Tuning a nanobody against an LprI-like protein

The target is the lysozyme inhibitor LprI-like N-terminal domain-containing protein from a Gemmatimonadota bacterium.

Target sequence, which may be one domain of the protein: MVRHVLVTLLLLPSGVTAQEAPSRACADAKTTVDMERCASRVLAEAKSNLSKYLHEARRVTTNRALLDSAQAAWERYRDLTCRAAGRQHVDILNCLSALTRRRVRELYDHYLTGTKTGVPPPNE

Starting nanobody, numbered sequentially rather than by an antibody scheme: QVQLQESGGGLVQAGGSLRLSCVASGRTFGLGEMVWFRQAPGKERKFVAAIDDDDTYYAESVKGRFTISRDNAKNTVHLQMNSLKPEDTAVYYCHSVDLETIEEYWGKGTQVTVSS

Modelled complex:
């Protein structure tokens, strides 16, 4: 007796943008408003982390003025990069979150690495 | 604890204007982005506009007609709504997330009704 298995290929429309992917924390958001709410929380968490790691970096740097200038320049870079004309609000939030998390890792790597500071590495 | 309160809704004819306000009270120092959502009867709540510091964002359906602004001295965000259409009829909600506690806050909403 020969079994016939029919495999139906479902052709899905291409809809993947070149923008930053949503955080894994938002993978279960099902409605547009839930995606917006979750993206807003993820960004708030990233900004909170940035504030904490920047505070610690300022405590240990020998040149606070240079750090503050670099941070201000980075903030302009982040905002311009994510504020492309025509992007949807949730895409902007995801972009801001991704760049903000990357900056936290940069601050840690440059100022806070090792056990001498006692500051833990940032979560991904 | 933060409280958000919307005001300025009402009944207006198509082509008219309204100005909504969202007043934040309590420990408002830590609030992040301030966002307006709206919900028409039987529909999902949808994004309208947002302001984060000096950066503003708009849904495509309201771009050019609505303007979001902030008065930091009064902890108030405004939504100026011009050229109103019947499809703008909804309850409008103000929303934010506290950057320290990561808690969401919502106002109770204000009704906007645009008649033909």
């Amino acid at each position: 007796m020969v079994r016939h298995v029919l495999v139906t290929l479902l052709l899905l429309p291409s809809g993947v943008t070149a923008q930053e992917a949503p955080s894994r924390a938002c993978a279960d958001a099902k409605t547009t408003v839930d995606m917006e709410r979750c993206a807003s929380r993820v960004l708030a968490e990233a900004k909170s982390n940035l504030s904490k790691y920047l505070h610690e970096a300022r405590r240990v740097t020998t040149n606070r003025a240079l750090l503050d200038s670099a941070q201000a320049a980075w903030e302009r870079y982040r905002d311009l990069t994510c504020r492309a004309a025509g992007r949807q609000h949730v895409d902007i939030l995801n972009c801001l979150s991704a760049l903000t998390r990357r900056r936290v890792r940069e601050l840690y790597d440059h100022y806070l690495t090792g056990t001498k500071t006692g500051v833990p590495p940032p979560n991904e | 604890q933060v409280q958000l309160q919307e005001s300025g809704g009402g009944l207006v004819q198509a082509g008219g204007s309204l100005r909504l306000s969202c007043v934040a009270s309590g420990r408002t120092f830590g609030l992040g982005e301030m966002v307006w959502f709206r919900q028409a009867p039987g529909k999902e709540r949808k994004f309208v506009a947002a302001i984060d510091d000096d950066d503003t964002y708009y849904a495509e359906s309201v771009k050019g007609r609505f303007t979001i602004s902030r008065d930091n001295a009064k902890n108030t965000v405004h939504l100026q709504m011009n050229s109103l259409k019947p499809e703008d009829t909804a309850v409008y909600y103000c929303h934010s997330v506290d950057l320290e506690t990561i808690e969401e806050y919502w106002g109770k909403g204000t009704q906007v009704t645009v008649s033909s």

None of these binders has been made or tested; all structures and effects on binding are computed predictions.

If we swap in L99->V in the binder's CDR3 loop, is it expected to hold onto the target any differently?

Prediction: Not really; it holds about as before. Leucine rests against the target's A44 and K47 and makes a backbone hydrogen bond to its S48. The smaller valine keeps all of this and also touches S48, so leucine's extra carbon seems dispensable. The starting design remains the best design so far.

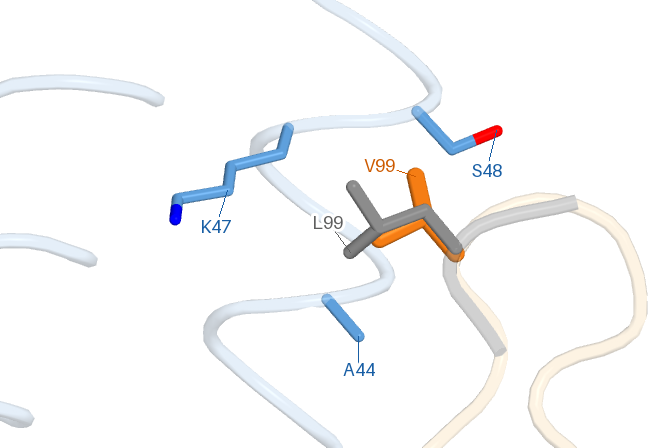
L99->V beside target A44, K47 and S48, with the old side chain in gray, the new one in orange and the target's residues in blue. Dashes in these pictures mark polar contacts in a single prediction; the text counts only contacts that most of the models share.

Does the I102->E variant, also in CDR3, bind more tightly in the model than the best design so far?

Prediction: No, far less tightly. Isoleucine lies against A44 and E45 on a target helix, whereas the glutamate variant cannot be placed reliably on the target. Losing nonpolar cover for A44 and bringing a negative charge near E45 are plausible causes. I102 stays.

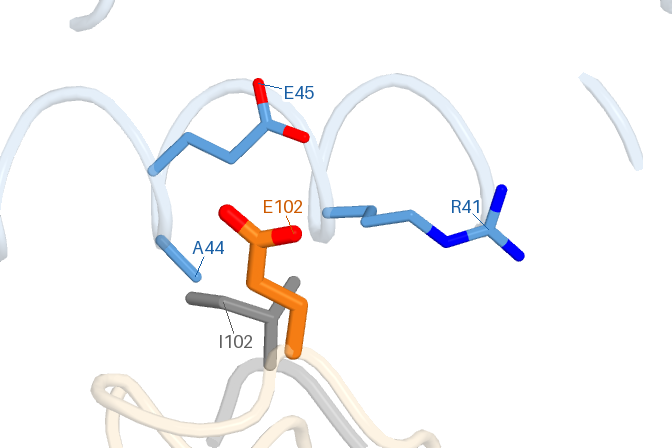
I102->E with target R41, A44 and E45.

If V97->T is made in CDR3, would you expect a stronger or weaker binder?

Prediction: Weaker. Valine fits against the target's S40, R41 and A44, and threonine keeps only the contact with A44. The two side chains have nearly the same shape, but threonine has a hydroxyl in place of a methyl, which suggests that this spot prefers a nonpolar surface. V97 stays.

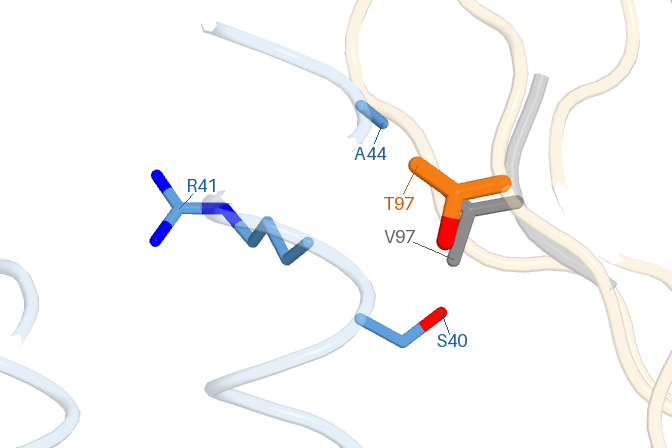
V97->T with target S40, R41 and A44.

How does E33->T, in CDR1, affect the binder's modelled recognition of the target?

Prediction: Recognition suffers greatly. Glutamate forms a hydrogen bond with the target's H89, and with threonine no dependable arrangement of the complex emerges. Threonine can form hydrogen bonds too, but it is uncharged and probably too short to replace this one. The change is dropped.

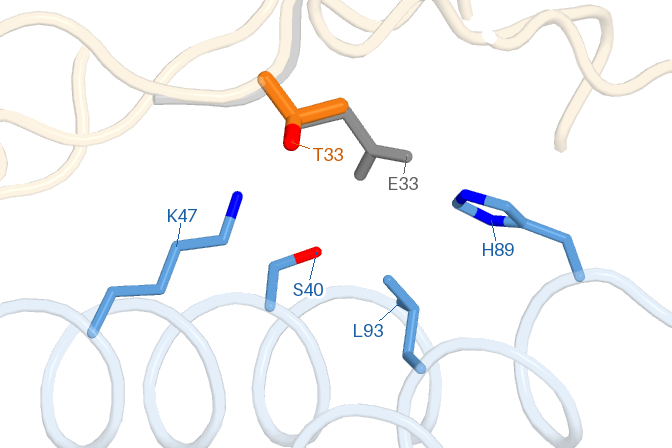
E33->T, overlaid on the earlier design's pose, with target S40, K47, H89 and L93.

True or false: L99->E in CDR3 boosts the binder's predicted affinity.

Prediction: True, affinity goes up. Like leucine, glutamate lies against the target's A44 and K47 and makes the backbone hydrogen bond to S48, but it adds a salt bridge with K47. The gain probably comes from pairing with the lysine's positive charge while preserving the existing fit. E99 is carried forward.

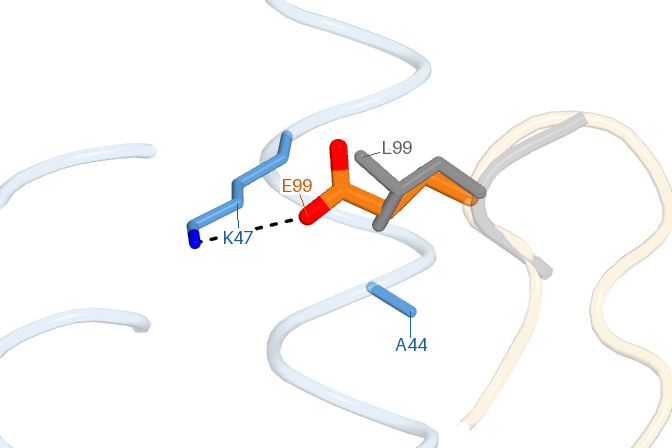
L99->E with target A44 and K47.

Does V97->N in CDR3 damage computed binding?

Prediction: It does; binding suffers badly. Asparagine makes a hydrogen bond to the target's S40 but gives up valine's packing against S40, R41 and A44. A polar group must shed water to enter an interface, and the new bond apparently cannot repay both that cost and the lost packing. Valine is kept.

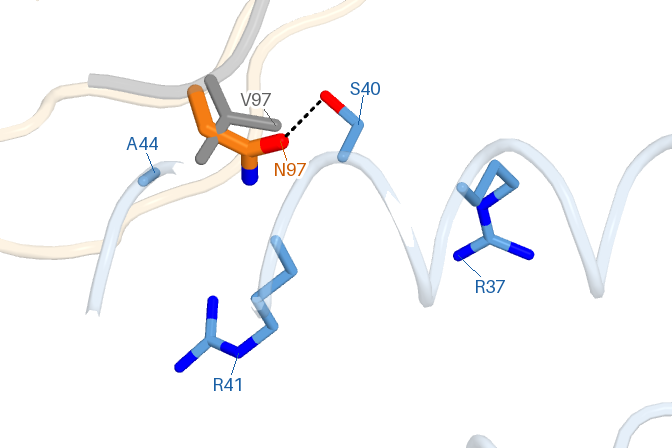
V97->N with target R37, S40, R41 and A44.

If we swap in V97->D instead, does the binder's predicted hold change?

Prediction: Yes, it loses much of its hold. Valine's fit against target S40, R41 and A44 gives way to a complex too uncertain to read contacts from. An acid might seem a good partner for R41, but a charge is probably costly in a spot suited to nonpolar packing. Valine stays again.

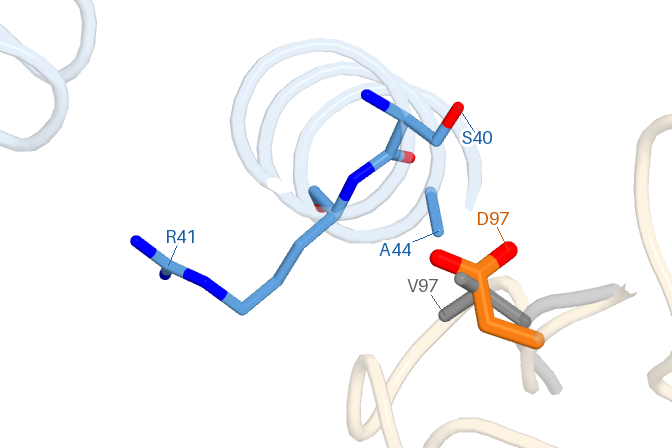
V97->D, overlaid on the earlier design's pose, with target S40, R41 and A44.

Is the CDR3 variant E99->W expected to bind more tightly than the best design so far?

Prediction: No, less tightly. Tryptophan still covers the target's A44 and K47, but the salt bridge to K47 and the backbone hydrogen bond to S48 both disappear. Elsewhere, the binder's D55 and Y57 come to rest against target R83, which seems too little compensation. E99 is retained.

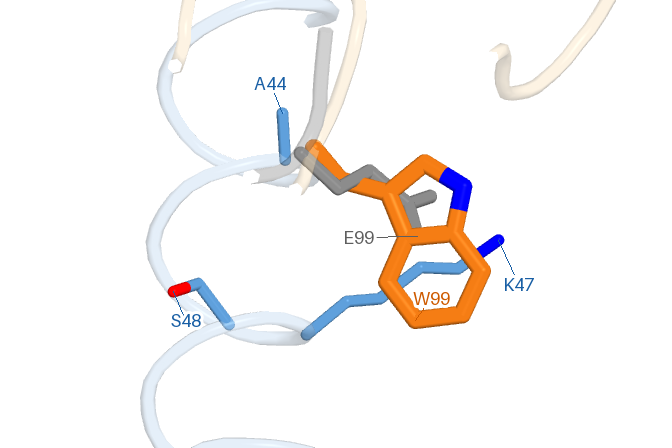
E99->W with target A44, K47 and S48.

If D55->R reverses a charge in CDR2, would you expect a stronger or weaker binder?

Prediction: Neither; it is comparable to before. Aspartate forms a salt bridge with target R83 while touching the similarly charged D79. Arginine also touches D79 and now forms a salt bridge with it, but sits near the target's positive K47 and R78. Each residue meets both attraction and repulsion, which may explain the even trade. D55 remains after this step.

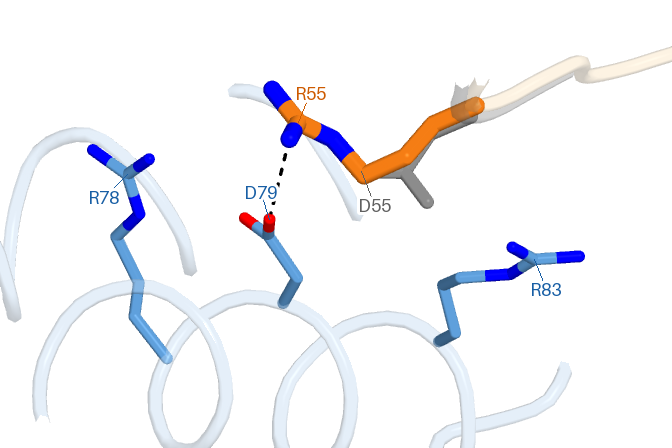
D55->R with target R78, D79 and R83.

What does V97->M in CDR3 do to predicted recognition of the target?

Prediction: Recognition suffers. Methionine touches target S40, R41 and A44 just as valine does, and the binder's D55 and Y57 gain contact with target R83. However, the binder's E99 loses its backbone hydrogen bond to S48. The longer side chain may nudge the loop out of place, so being nonpolar appears not to be enough. The change is set aside.

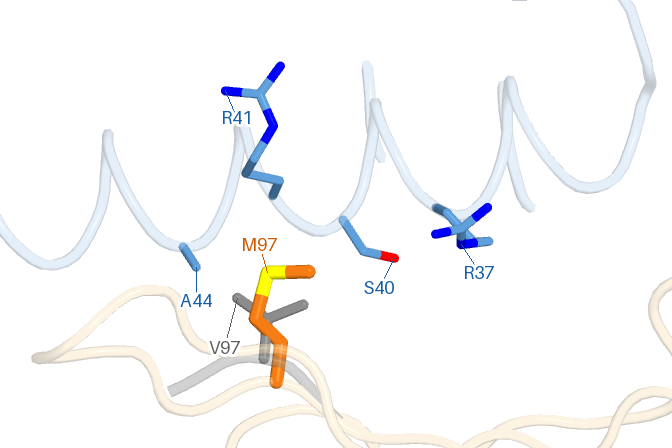
V97->M with target R37, S40, R41 and A44.

True or false: V97->I at the same position raises computed affinity.

Prediction: False; affinity stays about level. Isoleucine preserves the contacts with the target's S40, R41 and A44. Like valine, it is nonpolar and branches next to the backbone, a combination that threonine, asparagine, aspartate and methionine all lack and that this site seems to favor. With no clear gain, V97 stays.

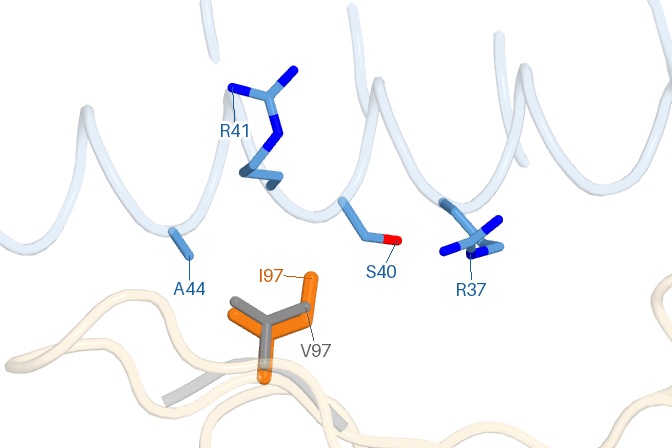
V97->I with target R37, S40, R41 and A44.

Does E33->L in CDR1 harm modelled binding?

Prediction: It does, severely. Leucine is close to glutamate in size, but its side chain cannot form the hydrogen bond to target H89, and the variant finds no trustworthy position on the target. This points to a need for glutamate's carboxylate, beyond simply filling the space. E33 is kept.

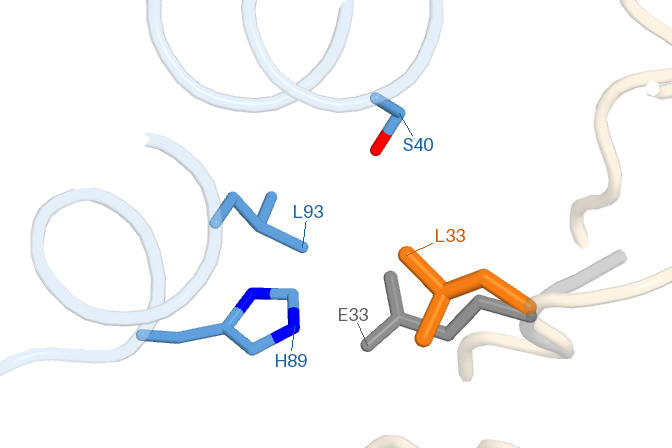
E33->L, overlaid on the earlier design's pose, with target S40, H89 and L93.

With Y57->L swapped into CDR2, is the binder expected to hold on any differently?

Prediction: Yes, it holds on better. Leucine sits against the target's H89 and I92, as tyrosine does, and the differences appear around it. The binder's V35 now touches H89, its D52 forms a salt bridge with target R83, and its D55 leans against that arginine. A smaller side chain may let these neighbors settle closer. L57 joins E99 in the best design so far.

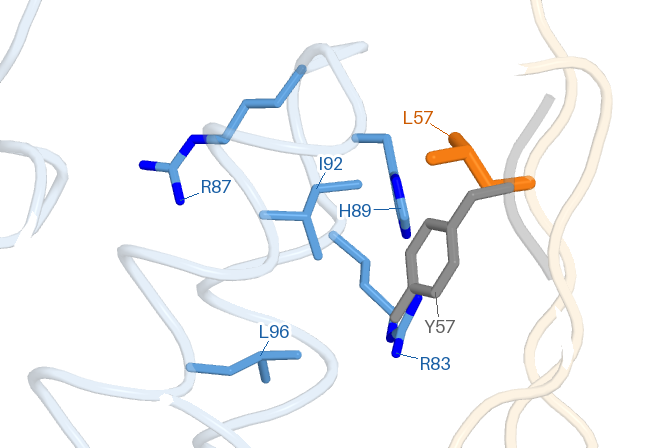
Y57->L with target R83, R87, H89, I92 and L96.

Does the CDR3 variant I102->H bind more tightly in the model than the best design so far?

Prediction: No, much less tightly. In the current design, isoleucine spans the target's R41, A44 and E45. Histidine touches only E45, and the binder's E99 loses its backbone hydrogen bond to target S48. Together with the glutamate result, this suggests that the position needs a nonpolar side chain lying along the helix. I102 stays.

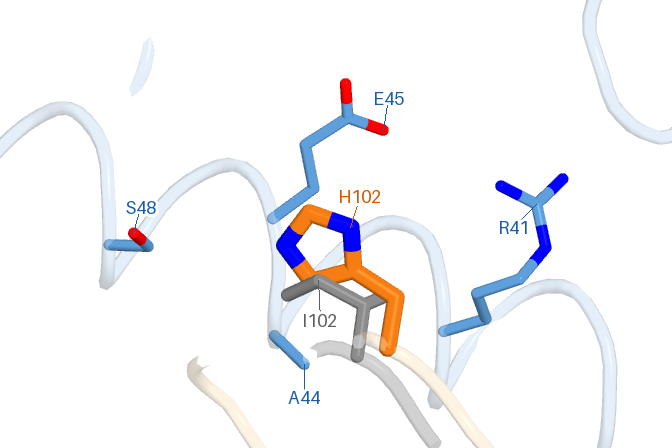
I102->H with target R41, A44, E45 and S48.

If D98->N removes a charge from CDR3, would you predict a stronger or weaker binder?

Prediction: Neither; the two are comparable. Aspartate and asparagine both only graze the target's A44, so the charge probably has little to interact with across the interface. D98 is left in place.

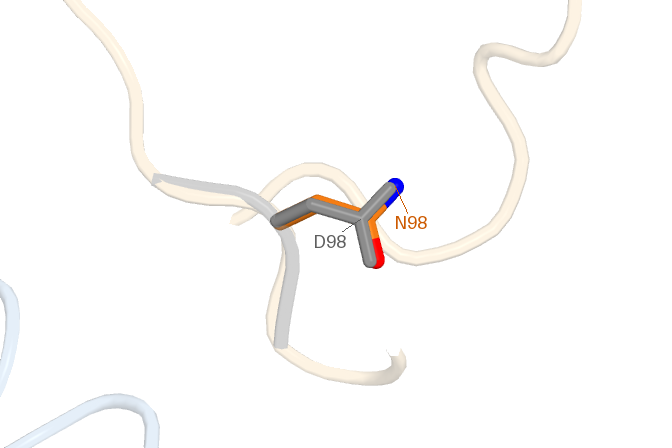
D98->N, with no target residue near enough to be drawn.

How is E33->A in CDR1 expected to affect recognition of the target?

Prediction: Recognition falls sharply. Glutamate both touches target H89 and forms a hydrogen bond with it, and trimming it to alanine leaves the binder's placement uncertain. As with threonine and leucine, the likely problem is the loss of a carboxylate that reaches the histidine. E33 is retained.

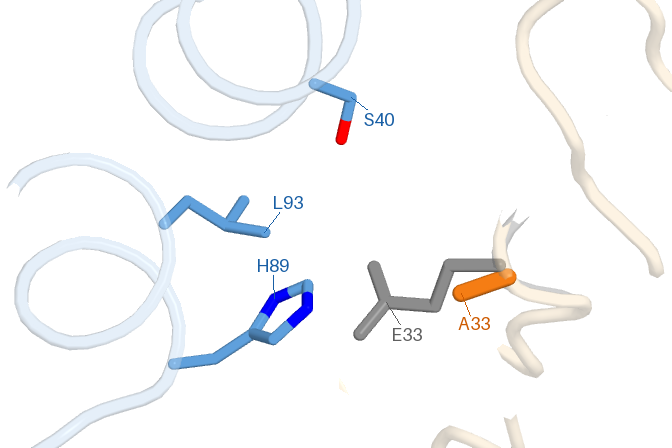
E33->A, overlaid on the earlier design's pose, with target S40, H89 and L93.

True or false: D55->E in CDR2 increases predicted affinity.

Prediction: False; affinity is essentially level. Glutamate still touches the target's R83 and avoids the close approach to negative D79, but it loses the salt bridge with R83. The binder's framework residue E44 also gains contact with target T31. These gains and losses seem to cancel, and the change is not adopted.

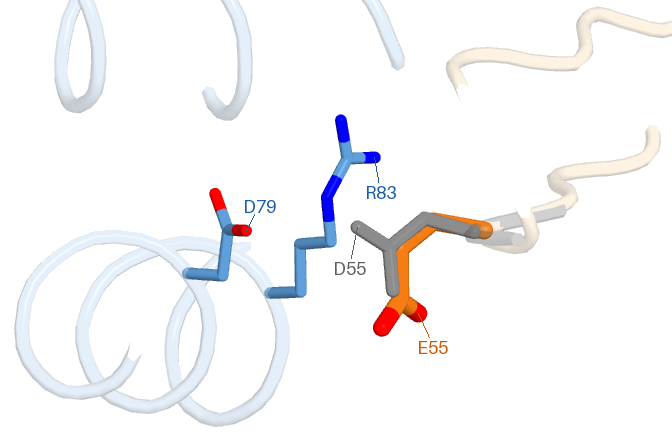
D55->E with target D79 and R83.

Does L57->W in CDR2 damage binding in the model?

Prediction: It does; binding suffers. Tryptophan keeps leucine's contacts with target H89 and I92, but the salt bridge between the binder's D52 and target R83 is lost. That bridge is also absent with tyrosine here, which supports the idea that a large ring holds the neighboring residues away. L57 stays.

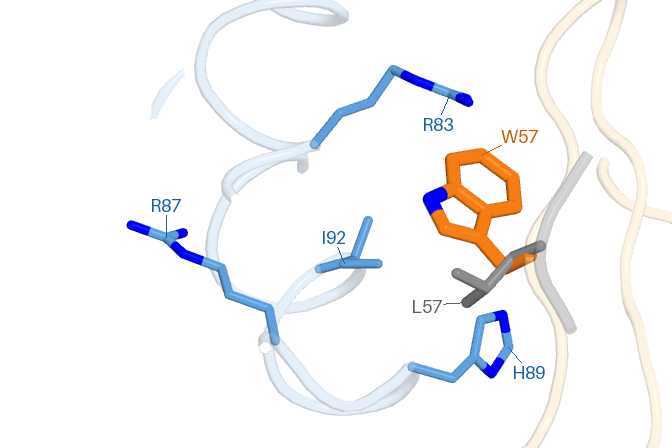
L57->W with target R83, R87, H89 and I92.

If we swap D55->W into CDR2, does the binder's computed hold on the target change?

Prediction: Yes, it holds on better. Aspartate touches target R83 and forms a salt bridge with it, at the price of sitting near negative D79. Tryptophan gives up the bridge, lies against both residues and forms a hydrogen bond with D79. A broad, neutral ring with an NH donor probably suits this patch of mixed charge better than aspartate, glutamate or arginine does. W55 is kept.

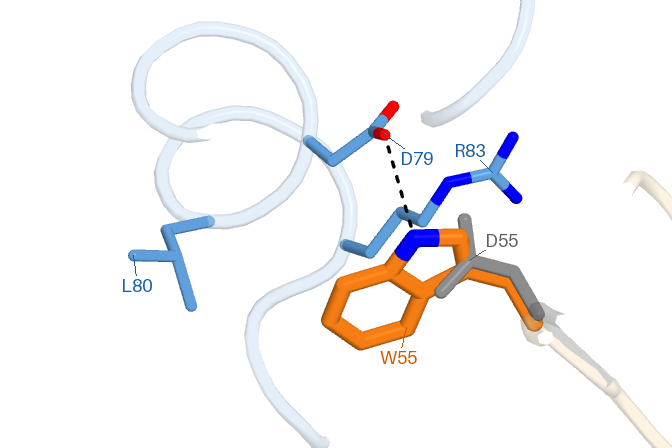
D55->W with target D79, L80 and R83.

The best design overall combines D55->W, Y57->L and L99->E. It is predicted to bind far better than the starting nanobody, and its interface is modelled with confidence.

Final sequence: QVQLQESGGGLVQAGGSLRLSCVASGRTFGLGEMVWFRQAPGKERKFVAAIDDDWTLYAESVKGRFTISRDNAKNTVHLQMNSLKPEDTAVYYCHSVDEETIEEYWGKGTQVTVSS

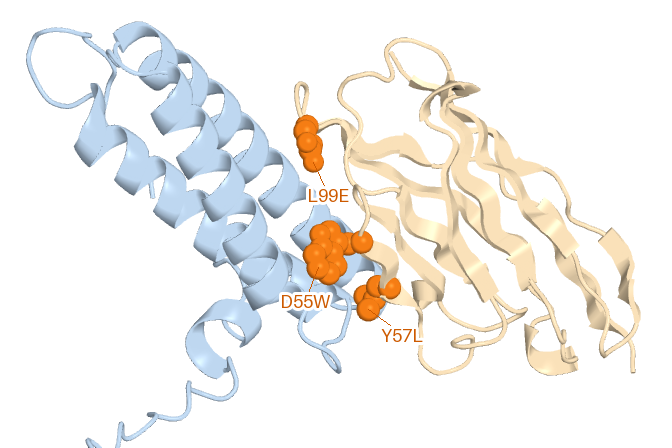
The whole final complex, with the target in pale blue, the binder in pale orange and the side chains that differ from the start as orange spheres.

What does this target want from a binder? Along the target helix running through S40 to S48, the predictions favor nonpolar packing flanked by acids. Binder position 97 does best with valine or isoleucine, and position 102 with isoleucine. Glutamate is preferred at 99, where it pairs with target K47 and keeps the backbone hydrogen bond to S48. The binder's E104 and W106 meet target R37, and its F37 and R45 meet target V33, though no step probes their importance.

Around the target's H89, the predictions favor glutamate at binder position 33 for its hydrogen bond and leucine at 57 for compact packing, with the binder's V35 and F47 also touching the histidine. Nearby, binder D52 pairs with target K47 and R83, and tryptophan at 55 covers the target's D79 and R83.

The predictions argue against replacing the binder's E33, putting polar or charged side chains at 97 or 102, lengthening 97 to methionine, or placing a bulky aromatic ring at 57 or 99. At 55, exchanging one charged residue for another brings no expected gain.